User: The target is a bacterial protein containing a polymerase nucleotidyl transferase domain, and the binder is a nanobody.

Target sequence: MSKPSLTRDEAIRRLQTVEPEIRRLGVRRLALFGSVLRNEARPDSDVDVLVEFAPAEKTFDRFMALADLLEDTLEHRVEVVTTEALSPFIGPHILAEATDVLRAA

Starting nanobody: QVQLVESGGGLVQAGGSLRLSCAASGFTVSSRATYWYRQAPGKEREWVAAIYRRDGLIEYADSVKGRFTISRDNAKNTVYLQMNSLKPEDTAVYYCYVRLGSDYWGQGTQVTVSA

What is the site like?

Advisor: It combines hydrophobic helix surfaces, including target F60, F63, M64 and I94, with an acidic cluster of target D46, D48 and E79. Numbering runs sequentially along each chain and follows no antibody scheme. All complexes here are models, so every structure and binding outcome is a prediction rather than a measurement.

User: What does D103E do in the binder's CDR3?

Advisor: D103 only grazes target M64. Predicted binding is essentially unchanged. Glutamate keeps the charge and the same faint contact, and the starting design remains the parent sequence.

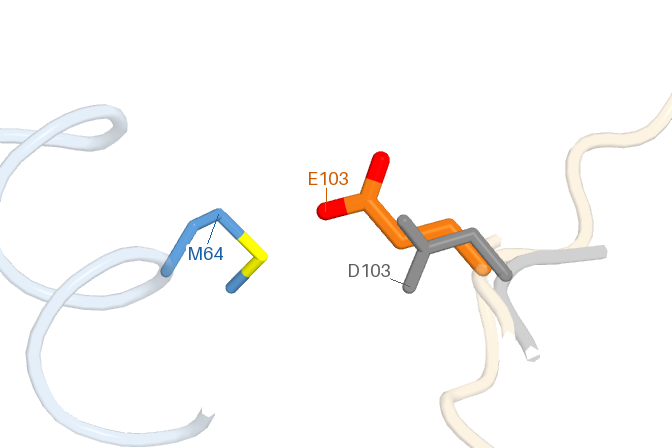
D103E near target M64, with the old side chain gray, the new one orange and the target blue. These views use one predicted model apiece and draw its polar contacts as dashes; some don't hold up in repeat predictions, and the text doesn't count them.

User: What about E59F in CDR2?

Advisor: E59 forms a salt bridge with target K58, hydrogen-bonds to T82 and packs against T82, A85 and the like-charged E84. Predicted binding is reduced, and the variant has no reliable pose. Phenylalanine cannot make those polar bonds, which may be why.

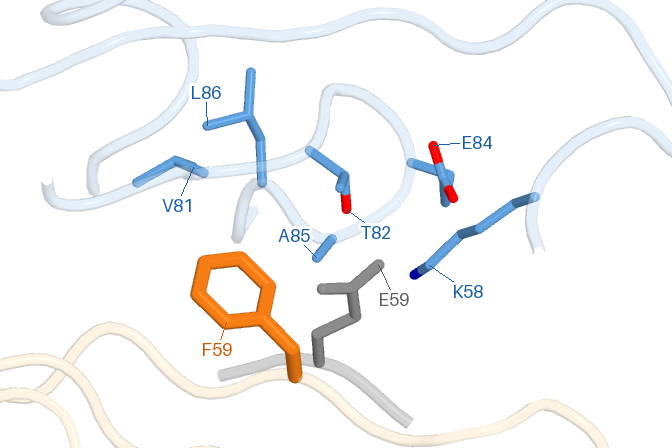
E59F with target K58, T82, E84 and A85.

User: And R54H with E59L?

Advisor: Besides changing E59, this replaces a CDR2 arginine that rests on target I94 and pairs with target E97. The variant is predicted to bind more weakly. Its placement is uncertain, and the loss of either salt bridge could be responsible.

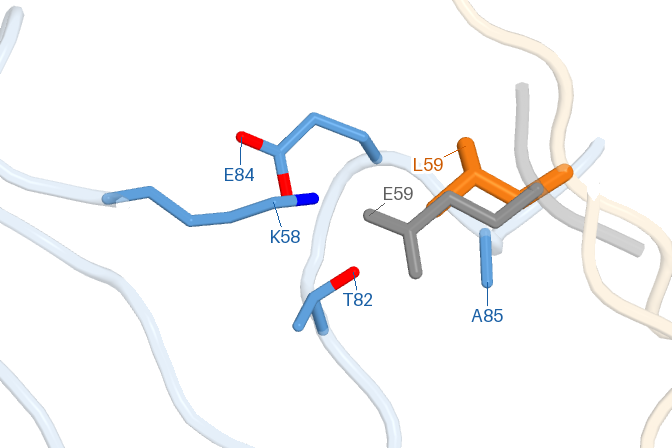
E59L with target K58, T82, E84 and A85.

User: How does L100E with D103E fare?

Advisor: In CDR3, L100 has no stable contact, while D103 skims target M64. Predicted binding is improved, and this becomes the parent sequence. E100 lightly touches target R77, E103 packs against M64 despite the nearby D68, and binder A33 gains packing on target E79. Since D103E alone is neutral, L100E probably matters, perhaps by bringing a negative charge toward R77.

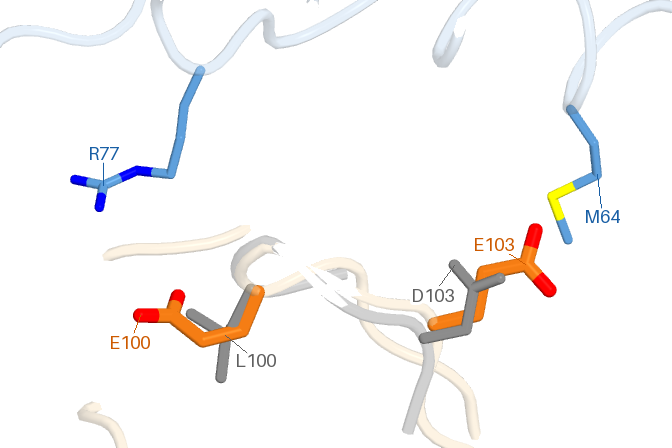
L100E and D103E with target M64 and R77.

User: What happens with A33P in CDR1?

Advisor: A33 sits against target E79 and shares a backbone hydrogen bond with it. Predicted binding is reduced. Proline keeps the packing but loses that bond, plausibly because it lacks an amide hydrogen and constrains the backbone.

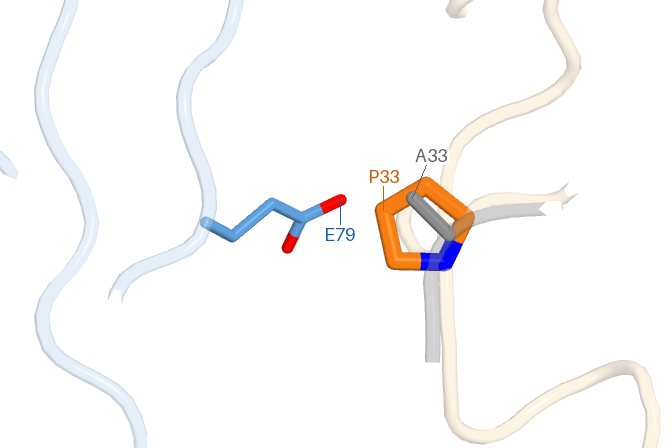
A33P beside target E79.

User: What about R54A with E59V?

Advisor: In the parent sequence, R54 contacts target I90, I94 and E97, and E59 bonds to target K58 and T82. Predicted binding is greatly reduced, with no dependable pose. Both replacements are short and nonpolar, so lost charge pairing is a likely cause, though their shares cannot be separated.

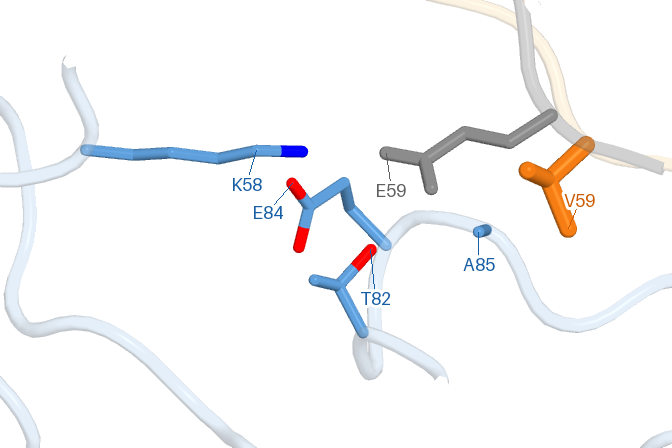
E59V with target K58, T82, E84 and A85.

User: And E59H with Y97H?

Advisor: Y97 in CDR3 lies against target M64, and E59 holds target K58 and T82. This variant is predicted to bind far more weakly and cannot be placed confidently. Histidine lacks glutamate's negative charge and may cover methionine less well than tyrosine does.

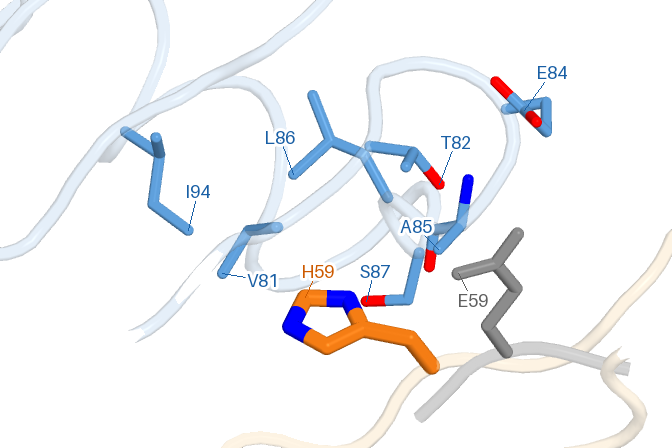
E59H with target V81, T82, E84 and A85.

User: What does A33R do?

Advisor: It replaces the alanine tucked against target E79. Predicted binding is sharply reduced, and no convincing pose emerges. Arginine might seem to suit a neighboring glutamate, but it is probably hard to accommodate so close to the target.

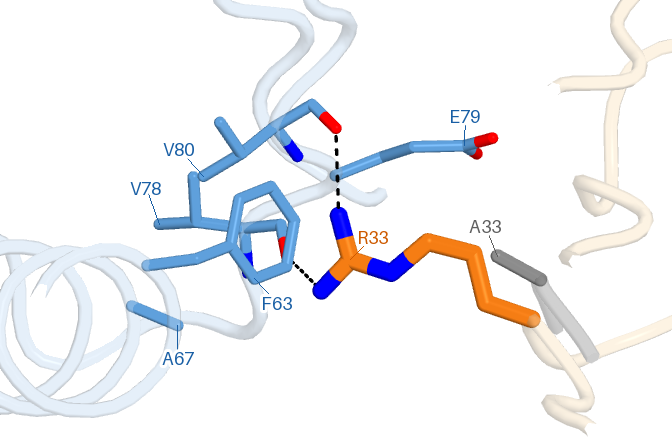
A33R with target F63, A67, E79 and V80.

User: How about I58M in CDR2?

Advisor: I58 scarcely touches target A85. Predicted binding is reduced. Methionine makes the same marginal contact, so the interface offers no explanation; isoleucine may help support the binder's own structure.

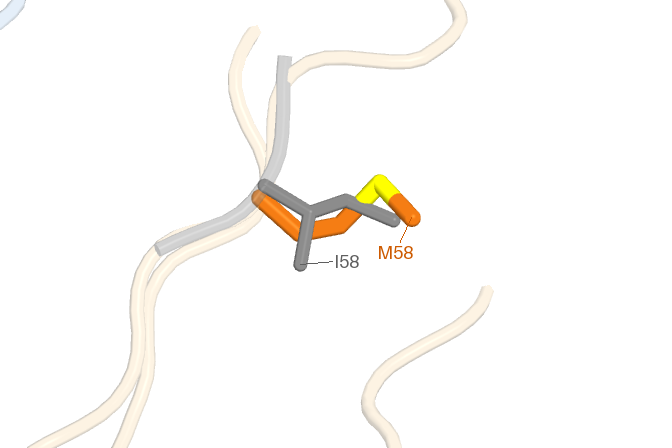
I58M, with no target residue close enough to draw.

User: And I58P?

Advisor: The same isoleucine, at the fringe near target A85, is replaced. The variant is predicted to bind much more weakly, with no trustworthy pose. Proline may distort the backbone between binder L57 and E59, which both contact the target.

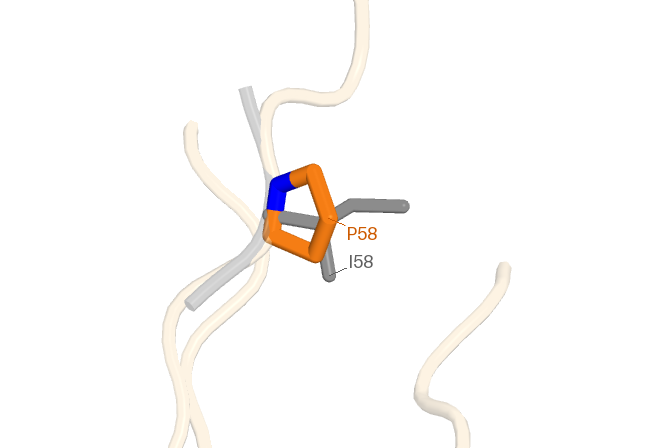
I58P, with no target residue in drawing range.

User: What about A33R together with E103Y?

Advisor: A33 contacts target E79, and E103 packs on target M64 near D68. Predicted binding is reduced. R33 now meets target F63 and hydrogen-bonds to the V80 backbone, while Y103 packs on and hydrogen-bonds to D68 and the backbone of M64. Binder Y35 gains packing, but binder R54 swaps target E97 for D48. The drop is milder than with A33R alone, suggesting that tyrosine partly compensates.

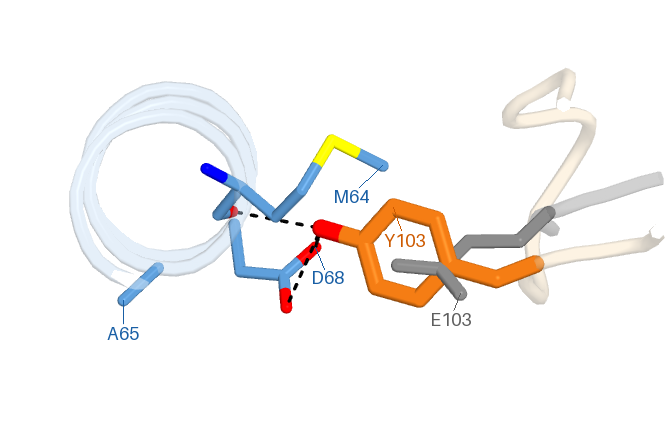
E103Y with target M64, A65 and D68.

User: What does D55E do in CDR2?

Advisor: D55 only brushes target I90. Predicted binding is greatly improved, making this the new parent sequence. E55 still hardly touches I90, so its own contacts do not explain the gain. Elsewhere, binder Y35 picks up target F60 and binder R45 picks up target M64, hinting at a subtle change in how the nanobody sits.

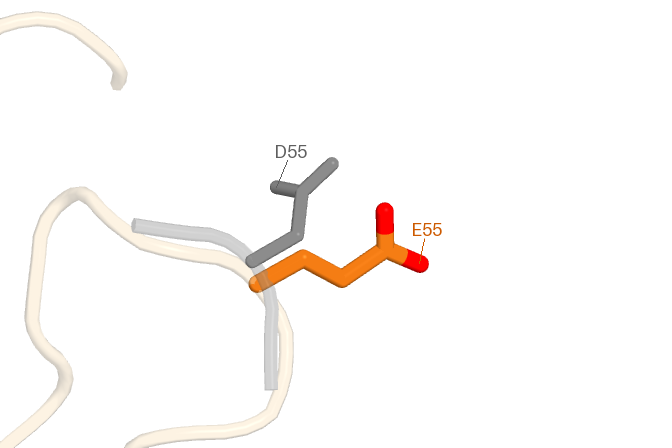
D55E, with no target residue near enough to show.

User: How does R32L with L57I fare?

Advisor: R32 in CDR1 pairs with target D46 and lies against R77, while L57 in CDR2 packs on target V81 and I90. Predicted binding falls steeply. L32 keeps only the R77 contact, and I57 shifts to target A85, I90 and I94. Binder E100 gains a salt bridge to R77, but binder Y35 leaves target F60. Lost charge pairing or altered packing could each contribute.

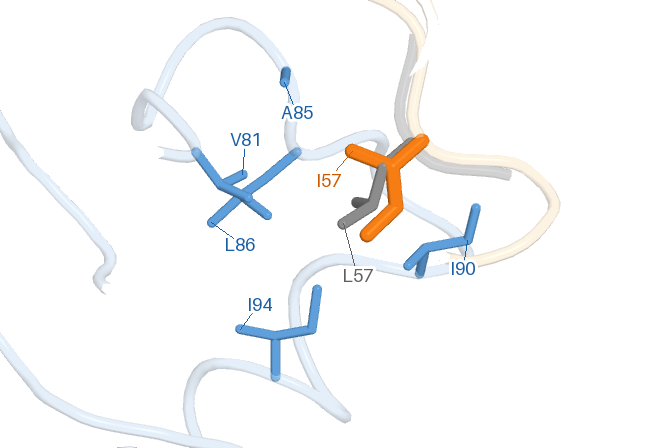
L57I with target V81, A85, I90 and I94.

User: And Y35F with R53H?

Advisor: Y35 in CDR1 packs against target F60 and F63. R53 in CDR2 forms salt bridges with target D46, D48 and E79, plus a backbone hydrogen bond to E79. Predicted binding is greatly reduced. F35 retains only F63, and H53 keeps packing and hydrogen bonds with E79 but no salt bridges. Leaving the acidic cluster without its arginine is a plausible cause, though Y35F may contribute.

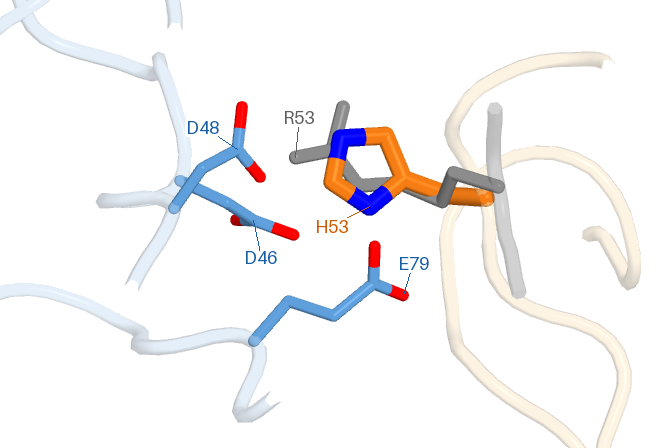
R53H with target D46, D48 and E79.

User: What about Y35S alone?

Advisor: This replaces the ring lying against target F60 and F63. The variant is predicted to bind far more weakly, and its pose is unresolved. Serine is probably too small and polar to cover those phenylalanines.

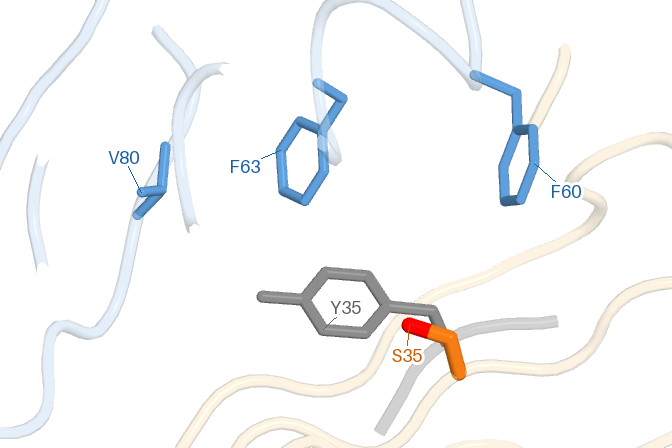
Y35S with target F60, F63 and V80.

User: What happens with E59K and Y97P?

Advisor: E59 pairs with target K58, and Y97 now packs on target F60 and M64. Predicted binding is heavily reduced, with no reliable placement. Lysine would face another positive charge, and proline could disturb the base of CDR3; either might suffice.

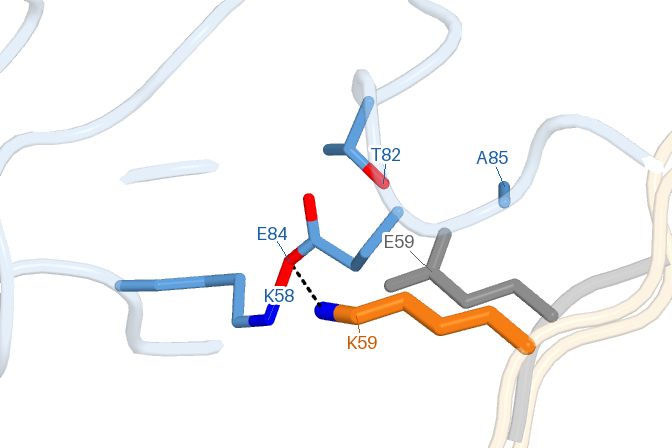
E59K with target K58, T82, E84 and A85.

User: And I58V with E100S?

Advisor: I58 grazes target E84 and A85, and E100 grazes target R77. Predicted binding is greatly reduced. V58 keeps its faint contacts, while S100 has no lasting one. Binder W105 gains target F60, but binder Y35 loses it, and binder R45 loses target D61 and M64. The small local changes explain little, so the effect may be indirect.

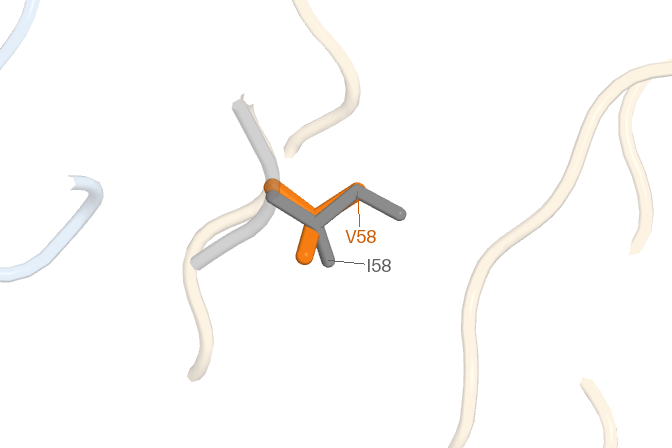
I58V, with no target residue close enough to appear.

User: How about Y97L with E103P?

Advisor: Y97 rests on target F60 and M64, and E103 sits near the like-charged target D68. Predicted binding is improved, and both mutations are kept. L97 preserves the packing, and P103 just touches D68. Binder Y35 and R99 gain target M64 as binder R45 loses it, and binder E100 forms a salt bridge with target R77. Relieved repulsion or a better-shaped CDR3 could be responsible, but neither mutation is tested alone.

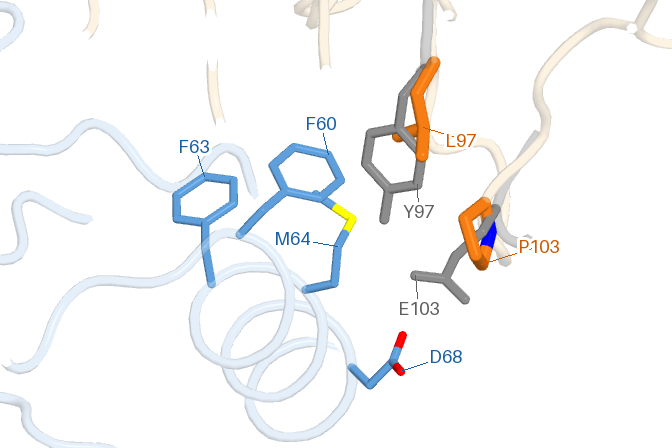
Y97L and E103P with target F60, F63, M64 and D68.

User: Which design is best overall?

Advisor: That last variant, which carries D55E, Y97L, L100E and D103P relative to the start. It has a confidently modeled interface and is predicted to bind much more tightly than the starting nanobody.

Final sequence: QVQLVESGGGLVQAGGSLRLSCAASGFTVSSRATYWYRQAPGKEREWVAAIYRREGLIEYADSVKGRFTISRDNAKNTVYLQMNSLKPEDTAVYYCLVREGSPYWGQGTQVTVSA

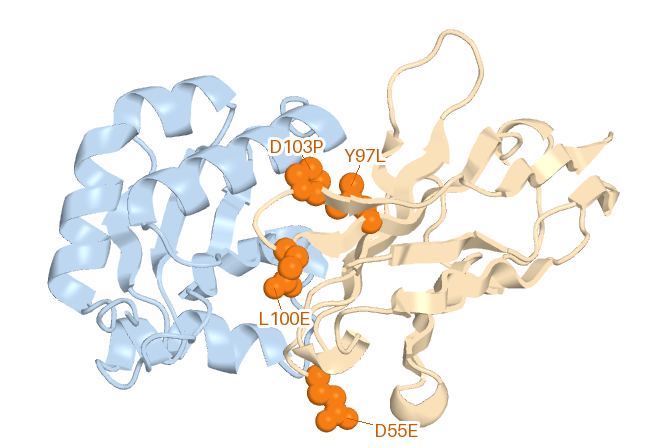
The whole final complex, with the target pale blue, the binder pale orange and side chains that differ from the start as orange spheres.

User: So what does this target want from a binder?

Advisor: The predictions favor hydrophobic cover for target F60, F63 and M64, supplied by binder Y35, L97 and framework residues Y37 and W47. Binder Y52 and L57 similarly cover the region around target V81.

Around that packing, they favor matched charges. Binder R53 meets target D46, D48 and E79, binder R54 meets target E97, and binder R99 meets target D68 and E71. Binder E59 and E100 pair with target K58 and R77, respectively. Every variant replacing E59 has reduced predicted binding, although only E59F isolates that position.

At the binder's edges, the predictions favor glutamate at 55 and isoleucine at 58 despite their minimal contact, and a small alanine at 33. They argue against proline at 33 or 58, arginine at 33, serine at 35, and combinations that strip away the CDR2 salt bridges.